Engineer: The target is plasmid stabilization protein ParE from Rhodobacterales: MKPWRLTPRAQDSLIDIALWTLDTFGPVQAELYEEELVARCTAAAEGRASTQDCALLLDDGAATGLRFTRAGEHFAVFLETEAEVIFVDFLHARTDLPARIAALRALRG

The starting design is a 63-residue minibinder: MRRRRSRRRRRRRRRIFRRLKKRYREDLREAFERNSEGGFNTMPPEEYFRIFKKFLRAMLAVQ

Predicted complex (target, then binder):
């Protein structure tokens, strides 16, 4: 079983999602949604989730080193090393994914 | 209750909620730091949800 962790950006995104969900749908739905997000991250790290290459989201198909899996209404974006899975962001599925993925690729530099 | 008291209560509640959201961010950052020696996967999902549920309880108590 591979360990997984969050970058500071992913931590902030997860917190922002929890606060937004609480404000929009109330505490019961916020709890259920947070449980779903964490469960999907765990499944991806354990190799039990369907994952895809983020290059598929780019217009030019250029390599990114990033993969994604769907977690609720978000895409959990991560990279994988021999030792661990590192989640770098959670992007709403209806956002401008090509632009967001290009920005994440640039930040990895 | 009268509208005036409702506005004062709502304003006080907004201030408290802002402080609680800040504390929630701090609590999670501290938890990540405690677990980062072994990575995030060493923080049990129960600990993450304990922090989240503590925050939800505090928010509800301020209604």
């Amino acid at each position: 079983m591979k360990p997984w962790r969050l970058t500071p950006r992913a931590q902030d995104s997860l917190i922002d999602i929890a606060l937004w969900t609480l404000d929009t749908f109330g505490p019961v739905q916020a709890e259920l949604y947070e449980e779903e997000l964490v469960a999907r991250c765990t499944a991806a790290a354990e190799g039990r989730a369907s994952t895809q290459d983020c290059a598929l989201l780019l217009d030019d198909g250029a390599a990114t080193g990033l993969r994604f899996t769907r977690a609720g209404e978000h895409f959990a974006v991560f990279l994988e090393t021999e030792a661990e899975v590192i989640f770098v962001d959670f992007l709403h599925a209806r956002t401008d994914l090509p632009a967001r993925i290009a920005a994440l690729r640039a930040l990895r530099g | 209750m009268r509208r005036r008291r409702s506005r004062r209560r709502r304003r006080r509640r907004r201030r408290i909620f802002r402080r609680l959201k800040k504390r929630y961010r701090e609590d999670l950052r501290e938890a990540f730091e405690r677990n980062s020696e072994g990575g995030f996967n060493t923080m049990p999902p129960e600990e993450y949800f304990r922090i989240f549920k503590k925050f939800l309880r505090a928010m509800l108590a301020v209604q």

What is the site like?

Analyst: ParE offers a strand, including W4, R5 and L6, beside helices carrying nonpolar I15, A18, L19, L22, P27 and V38 and acidic D16, D23, E31, E34 and E35. All structures and binding outcomes here are computed, not measured.

Engineer: The starting binder has no reliable pose, so its contacts are unknown. What's the verdict on F40Y+Y48D, in its loop and second helix?

Analyst: Unfavorable: weaker predicted binding. The mutant cannot be placed reliably either, so no contacts explain why. The start remains the running best.

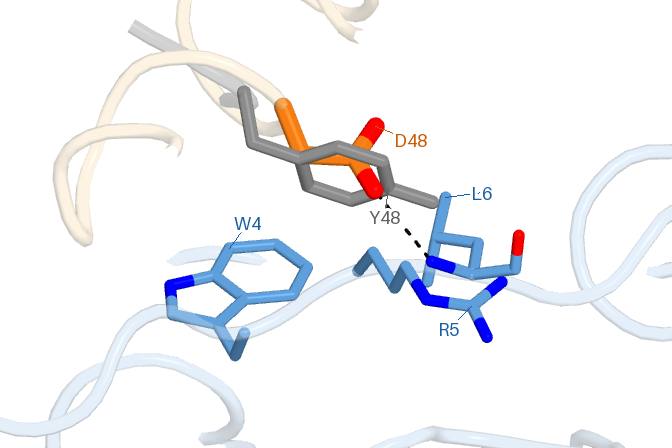
Y48D near target W4, R5 and L6, with the old binder laid onto the new pose, the old side chain gray, the new orange and target residues blue. Throughout, dashed lines are the polar contacts of just the one model drawn; some don't hold up in repeat predictions, and the text doesn't count them.

Engineer: Is Y48L+L56I, both in the second helix, likely to be harmful?

Analyst: No, it is predicted to be neutral, so the start stays. Binder I56 rests on target P27, while L48 only grazes target W4, L6 and L14, perhaps too lightly to help.

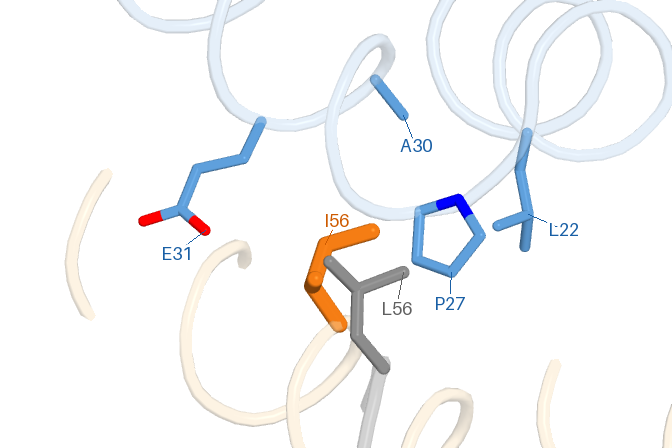
L56I near target L22, P27, A30 and E31.

Engineer: Which direction does binding move with K53L+L56M+L60M, along that same helix?

Analyst: It is predicted to stay flat, with no trustworthy pose to interpret. The mutations are dropped.

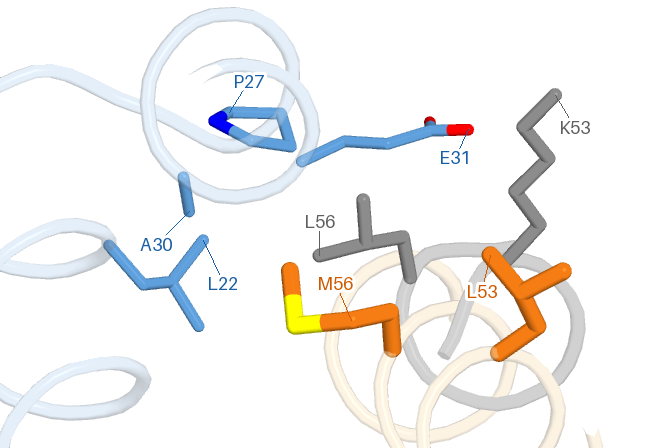
L56M and K53L near target L22, P27, A30 and E31.

Engineer: True or false: R29K+L60K, one mutation in each helix, weakens binding.

Analyst: False: predicted binding strengthens, and this becomes the running best. A definite pose appears, with K29 forming a salt bridge to target D12 and touching I15, and K60 lying against target P27. Lysine's positive tip and nonpolar stem plausibly suit this mixed surface, but neither mutation is tested alone.

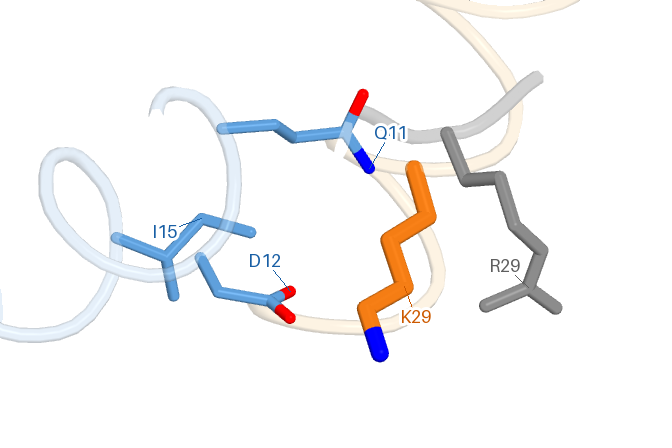
R29K near target Q11, D12 and I15.

Engineer: Binder L28, in the first helix, now touches target I15, and loop residue T42 touches target R5. What's the verdict on L28V+T42W?

Analyst: Indifferent: no real predicted change, so neither is kept. Both replacements retain the same partners, suggesting some tolerance for size here.

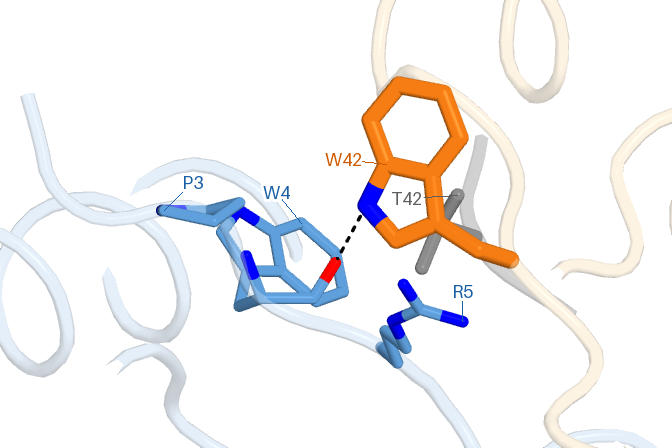
T42W near target P3, W4 and R5.

Engineer: In the second helix, Y48 contacts target L14, E34 and V38, and F49 contacts target E31, E34 and E35. Is Y48F+F49K likely to hurt?

Analyst: Yes, binding is predicted to weaken, and the mutant is set aside. Its pose becomes uncertain. Losing the tyrosine hydroxyl or the F49 ring could be responsible.

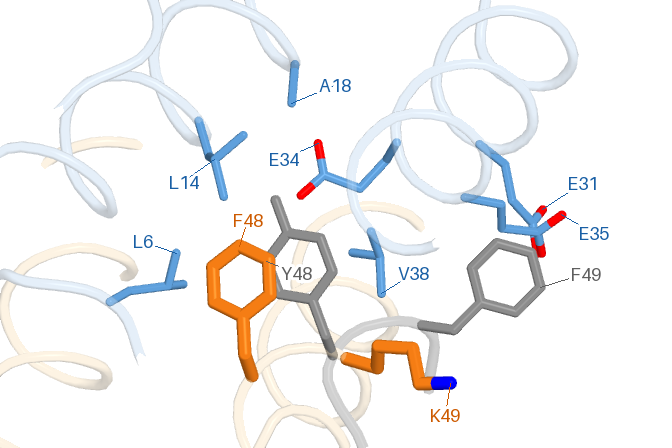
Y48F and F49K near target L6, L14, E31, E34, E35 and V38.

Engineer: First-helix N35 has no steady partner. In the second helix, P45 touches target V38, and L56 touches target L22 and P27. Which way does binding move with N35F+P45G+L56F?

Analyst: Sharply upward in the prediction, giving a new running best with a shifted pose. F35 makes a backbone hydrogen bond to target R5, G45 pairs backbone to backbone with target W4, and F56 covers target P27, A30 and E31. Binder F32 and N41 gain target P8, while K29 loses its partners. Glycine has the backbone NH that proline lacks, which may aid strand pairing, though the three mutations cannot be separated.

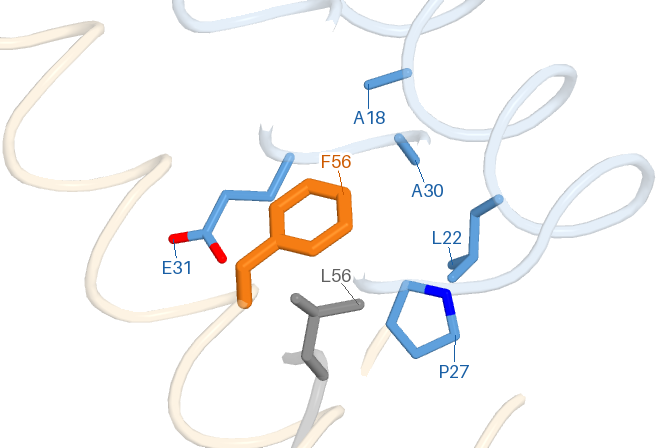
L56F near target A18, L22, P27, A30 and E31.

Engineer: Second-helix F55 touches target L19 and L22, while K60 touches target P27 and forms a salt bridge with E31. True or false: F55M+K60R weakens binding.

Analyst: False; predicted binding barely shifts, and the running best stands. R60 preserves lysine's contacts, while M55 has no steady partner. New first-helix contacts with target L19 and L22 may compensate.

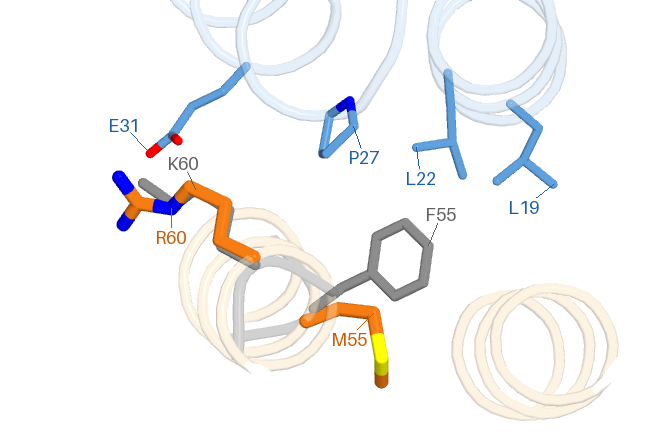
K60R and F55M near target L19, L22, P27 and E31.

Engineer: On that helix, F49 meets target V38, and F52 lies along target E31, E34 and E35. What's the verdict on F49M+F52Y?

Analyst: No real change is predicted, so neither carries forward. M49 reaches target W4 and V38, and Y52 meets target E34, E35 and V38. Binder K53 loses its salt bridges to target E31 and E35, possibly cancelling any packing gain.

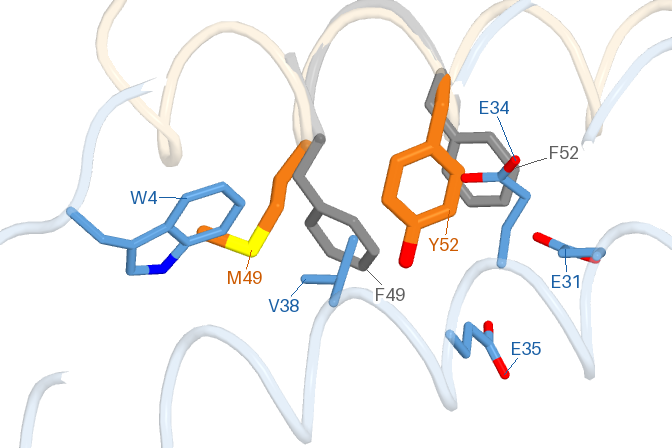
F52Y and F49M near target W4, E31, E34, E35 and V38.

Engineer: F52 still lies along those glutamates, and M59, further down the helix, touches target L22. Is F52L+M59V likely to be harmful?

Analyst: No, it is predicted to help and becomes the running best. L52 touches only target E34, while V59 spans target L22 and P27. Smaller nonpolar side chains may seat the helix better, though either mutation could account for the gain.

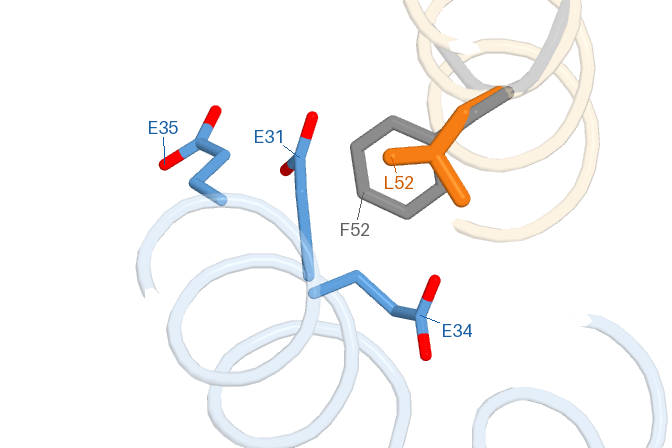
F52L near target E31, E34 and E35.

Engineer: Binder L28 touches target I15, and loop residue M43 pairs its backbone with target L6. Where does binding go with L28V+M43L?

Analyst: Upward, by prediction, and both join the running best. Each keeps its partner and adds target Q11, while binder Y24 and F56 gain target A18. L28V appeared earlier in a neutral mutant, which hints at M43L, but the background differed.

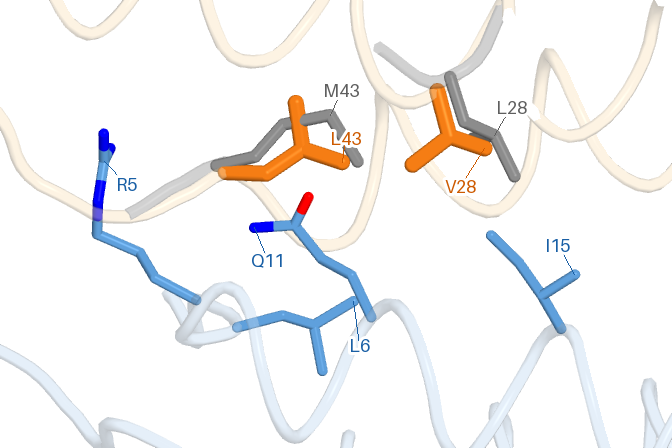
M43L and L28V near target R5, L6, Q11 and I15.

Engineer: First-helix E37 has no lasting contact, and loop residue F40 just brushes target R5. True or false: E37K+F40D weakens binding.

Analyst: False; computed binding hardly moves, and neither is kept. K37 finds no partner. D40 forms a salt bridge with target R5, perhaps worth little because water competes for both charges.

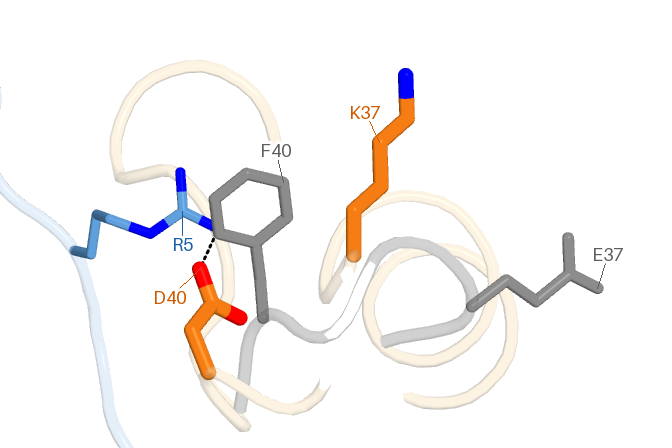
F40D and E37K with target R5.

Engineer: First-helix Y24 lies against target I15, A18 and L19. What's the verdict on changing it alongside that pair, as Y24F+E37K+F40D?

Analyst: Indifferent in the prediction, leaving the running best unchanged. F24 retains target I15 and L19, suggesting the hydroxyl is dispensable. K37 stays unengaged, and D40 again pairs with target R5 but also sits near the like charge of target E84.

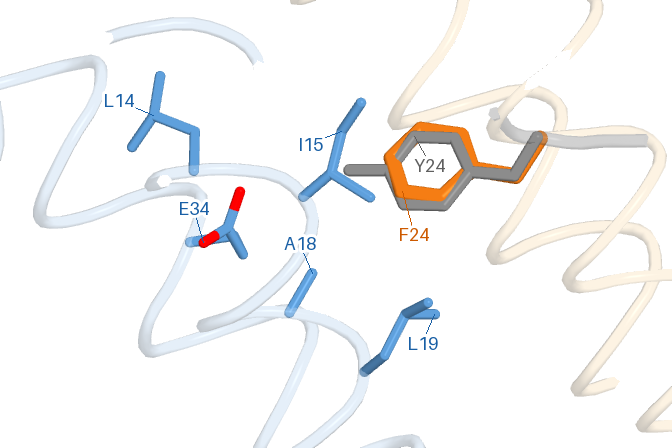
Y24F near target L14, I15, A18 and L19.

Engineer: Binder F56 covers target A18, P27, A30 and E31, with Y24 and F40 placed as before. Is Y24F+F40E+F56I likely to do harm?

Analyst: No, it is expected to be neutral and is not adopted. F24 holds target I15 and L19, E40 pairs with target R5, and I56 keeps only target E31. New contacts from binder Y48, F49 and K53 may offset the lost ring.

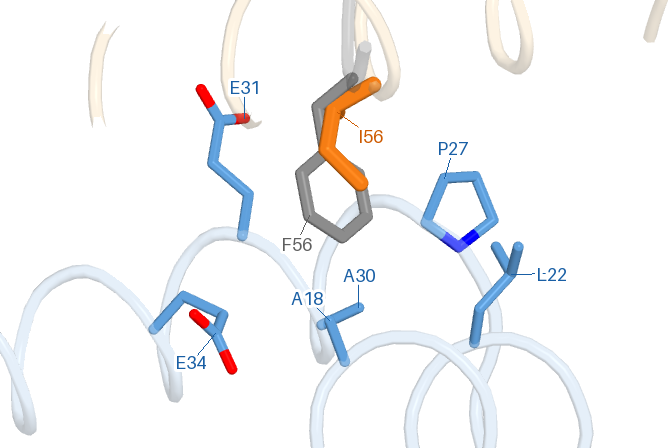
F56I near target A18, P27, A30 and E31.

Engineer: Binder Y24 and F56 both touch target A18 within their respective patches. Which direction does binding take with Y24W+F56E?

Analyst: Steeply downward in the prediction, so the mutant is discarded. W24 keeps only target I15. E56 touches target E31 and puts negative charge beside both E31 and E35. Repulsion and lost packing are plausible causes, and the bulkier tryptophan may contribute.

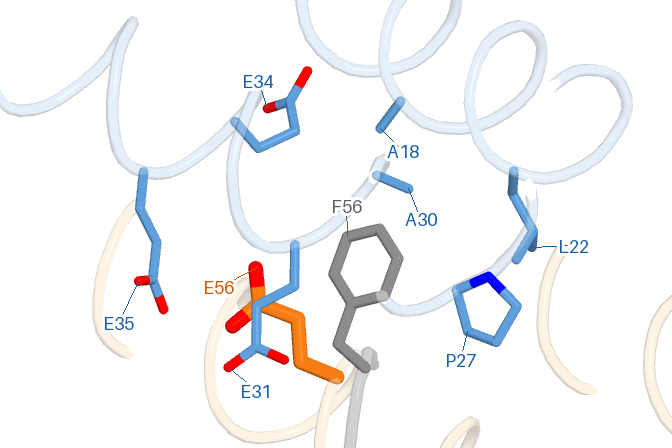
F56E near target P27, A30, E31, E34 and E35.

Engineer: First-helix K21 touches target L19 and forms a salt bridge with D23, while F56 covers the patch around target A30. True or false: K21G+F56I weakens binding.

Analyst: True: predicted binding is far weaker, and the running best stays. G21 has no steady contact, and the pose shifts. I56 meets target L22, P27, A30, E31 and E34, but binder Y24 loses its patch. Binder R9 pairs with target D16, while binder R5 approaches the like charge of target R100. Since F56I was tolerated in another combination, suspicion falls on glycine, which removes a salt bridge and can loosen a helix.

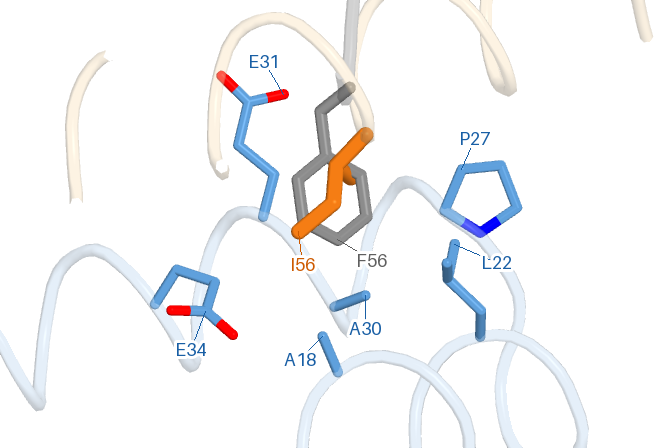
F56I near target L22, P27, A30, E31 and E34.

Engineer: In the loop, L43 pairs with target L6 and touches Q11, and P44 rests on target R5. Binder Y48 contacts target L6, L14 and V38 and hydrogen-bonds to E34. What's the verdict on L43N+P44E+Y48T?

Analyst: Very unfavorable: much weaker predicted binding, so none is kept. No dependable pose remains. Polar replacements probably strip away packing around the target strand, but individual effects are unresolved.

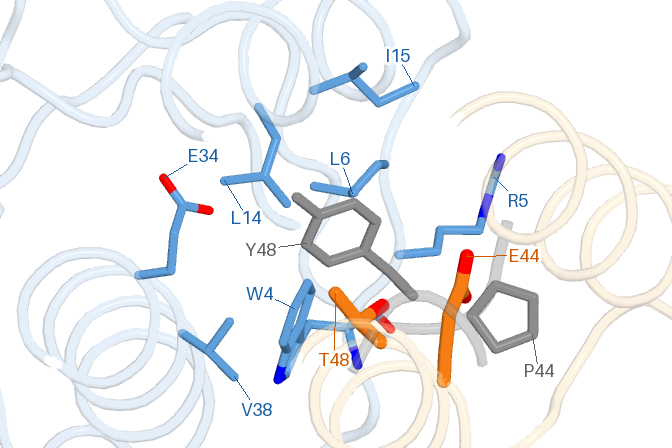
Y48T and P44E near target R5, L6, L14, E34 and V38.

Engineer: Binder Y24 covers target I15, A18 and L19, and L52 touches target E34. Is Y24S+L52V likely to be harmful?

Analyst: Yes, a large loss of binding is predicted, and both are dropped. S24 has no steady partner, and V52 only skims target E34. Binder R25, V28 and T42 also lose contacts, though Q63 gains target P27. Both replacements may be too short to fill their spaces.

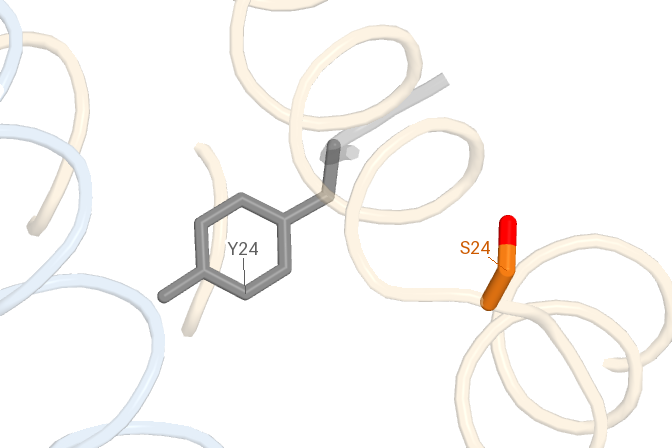
Y24S, with the old binder laid onto the new pose and no target residue close enough to draw.

Engineer: Which design is best overall?

Analyst: The one carrying L28V+R29K+N35F+M43L+P45G+F52L+L56F+M59V+L60K: MRRRRSRRRRRRRRRIFRRLKKRYREDVKEAFERFSEGGFNTLPGEEYFRILKKFFRAVKAVQ

It has a confidently modelled interface and far stronger predicted binding than the start.

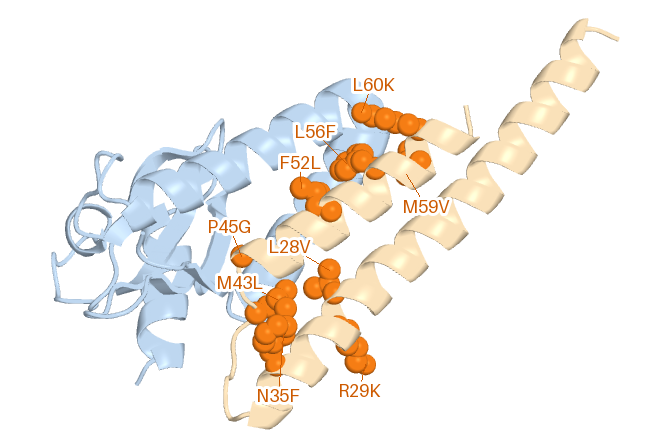
The final complex, with the target pale blue, the binder pale orange and side chains that differ from the start as orange spheres.

Engineer: What does this target want from a binder?

Analyst: The predictions favor backbone pairing with the target strand, from binder L43 to target L6 and binder G45 to target W4, with binder Y48 packed alongside. Over the target helices, they favor an aromatic ring at binder position 24, a nonpolar side chain such as phenylalanine at 56, and compact nonpolar ones at 28, 52 and 59. Positive residues complement the acids: binder K21 meets target D23, R25 meets target D16, and K53 and K60 meet target E31.

They disfavor acid at binder position 56, glycine at 21, shrinking 24 and 52 together, and polar replacements across 43, 44 and 48. An extra salt bridge from position 40 brings no evident gain. Because every mutant combines mutations, these preferences for single positions remain inferences.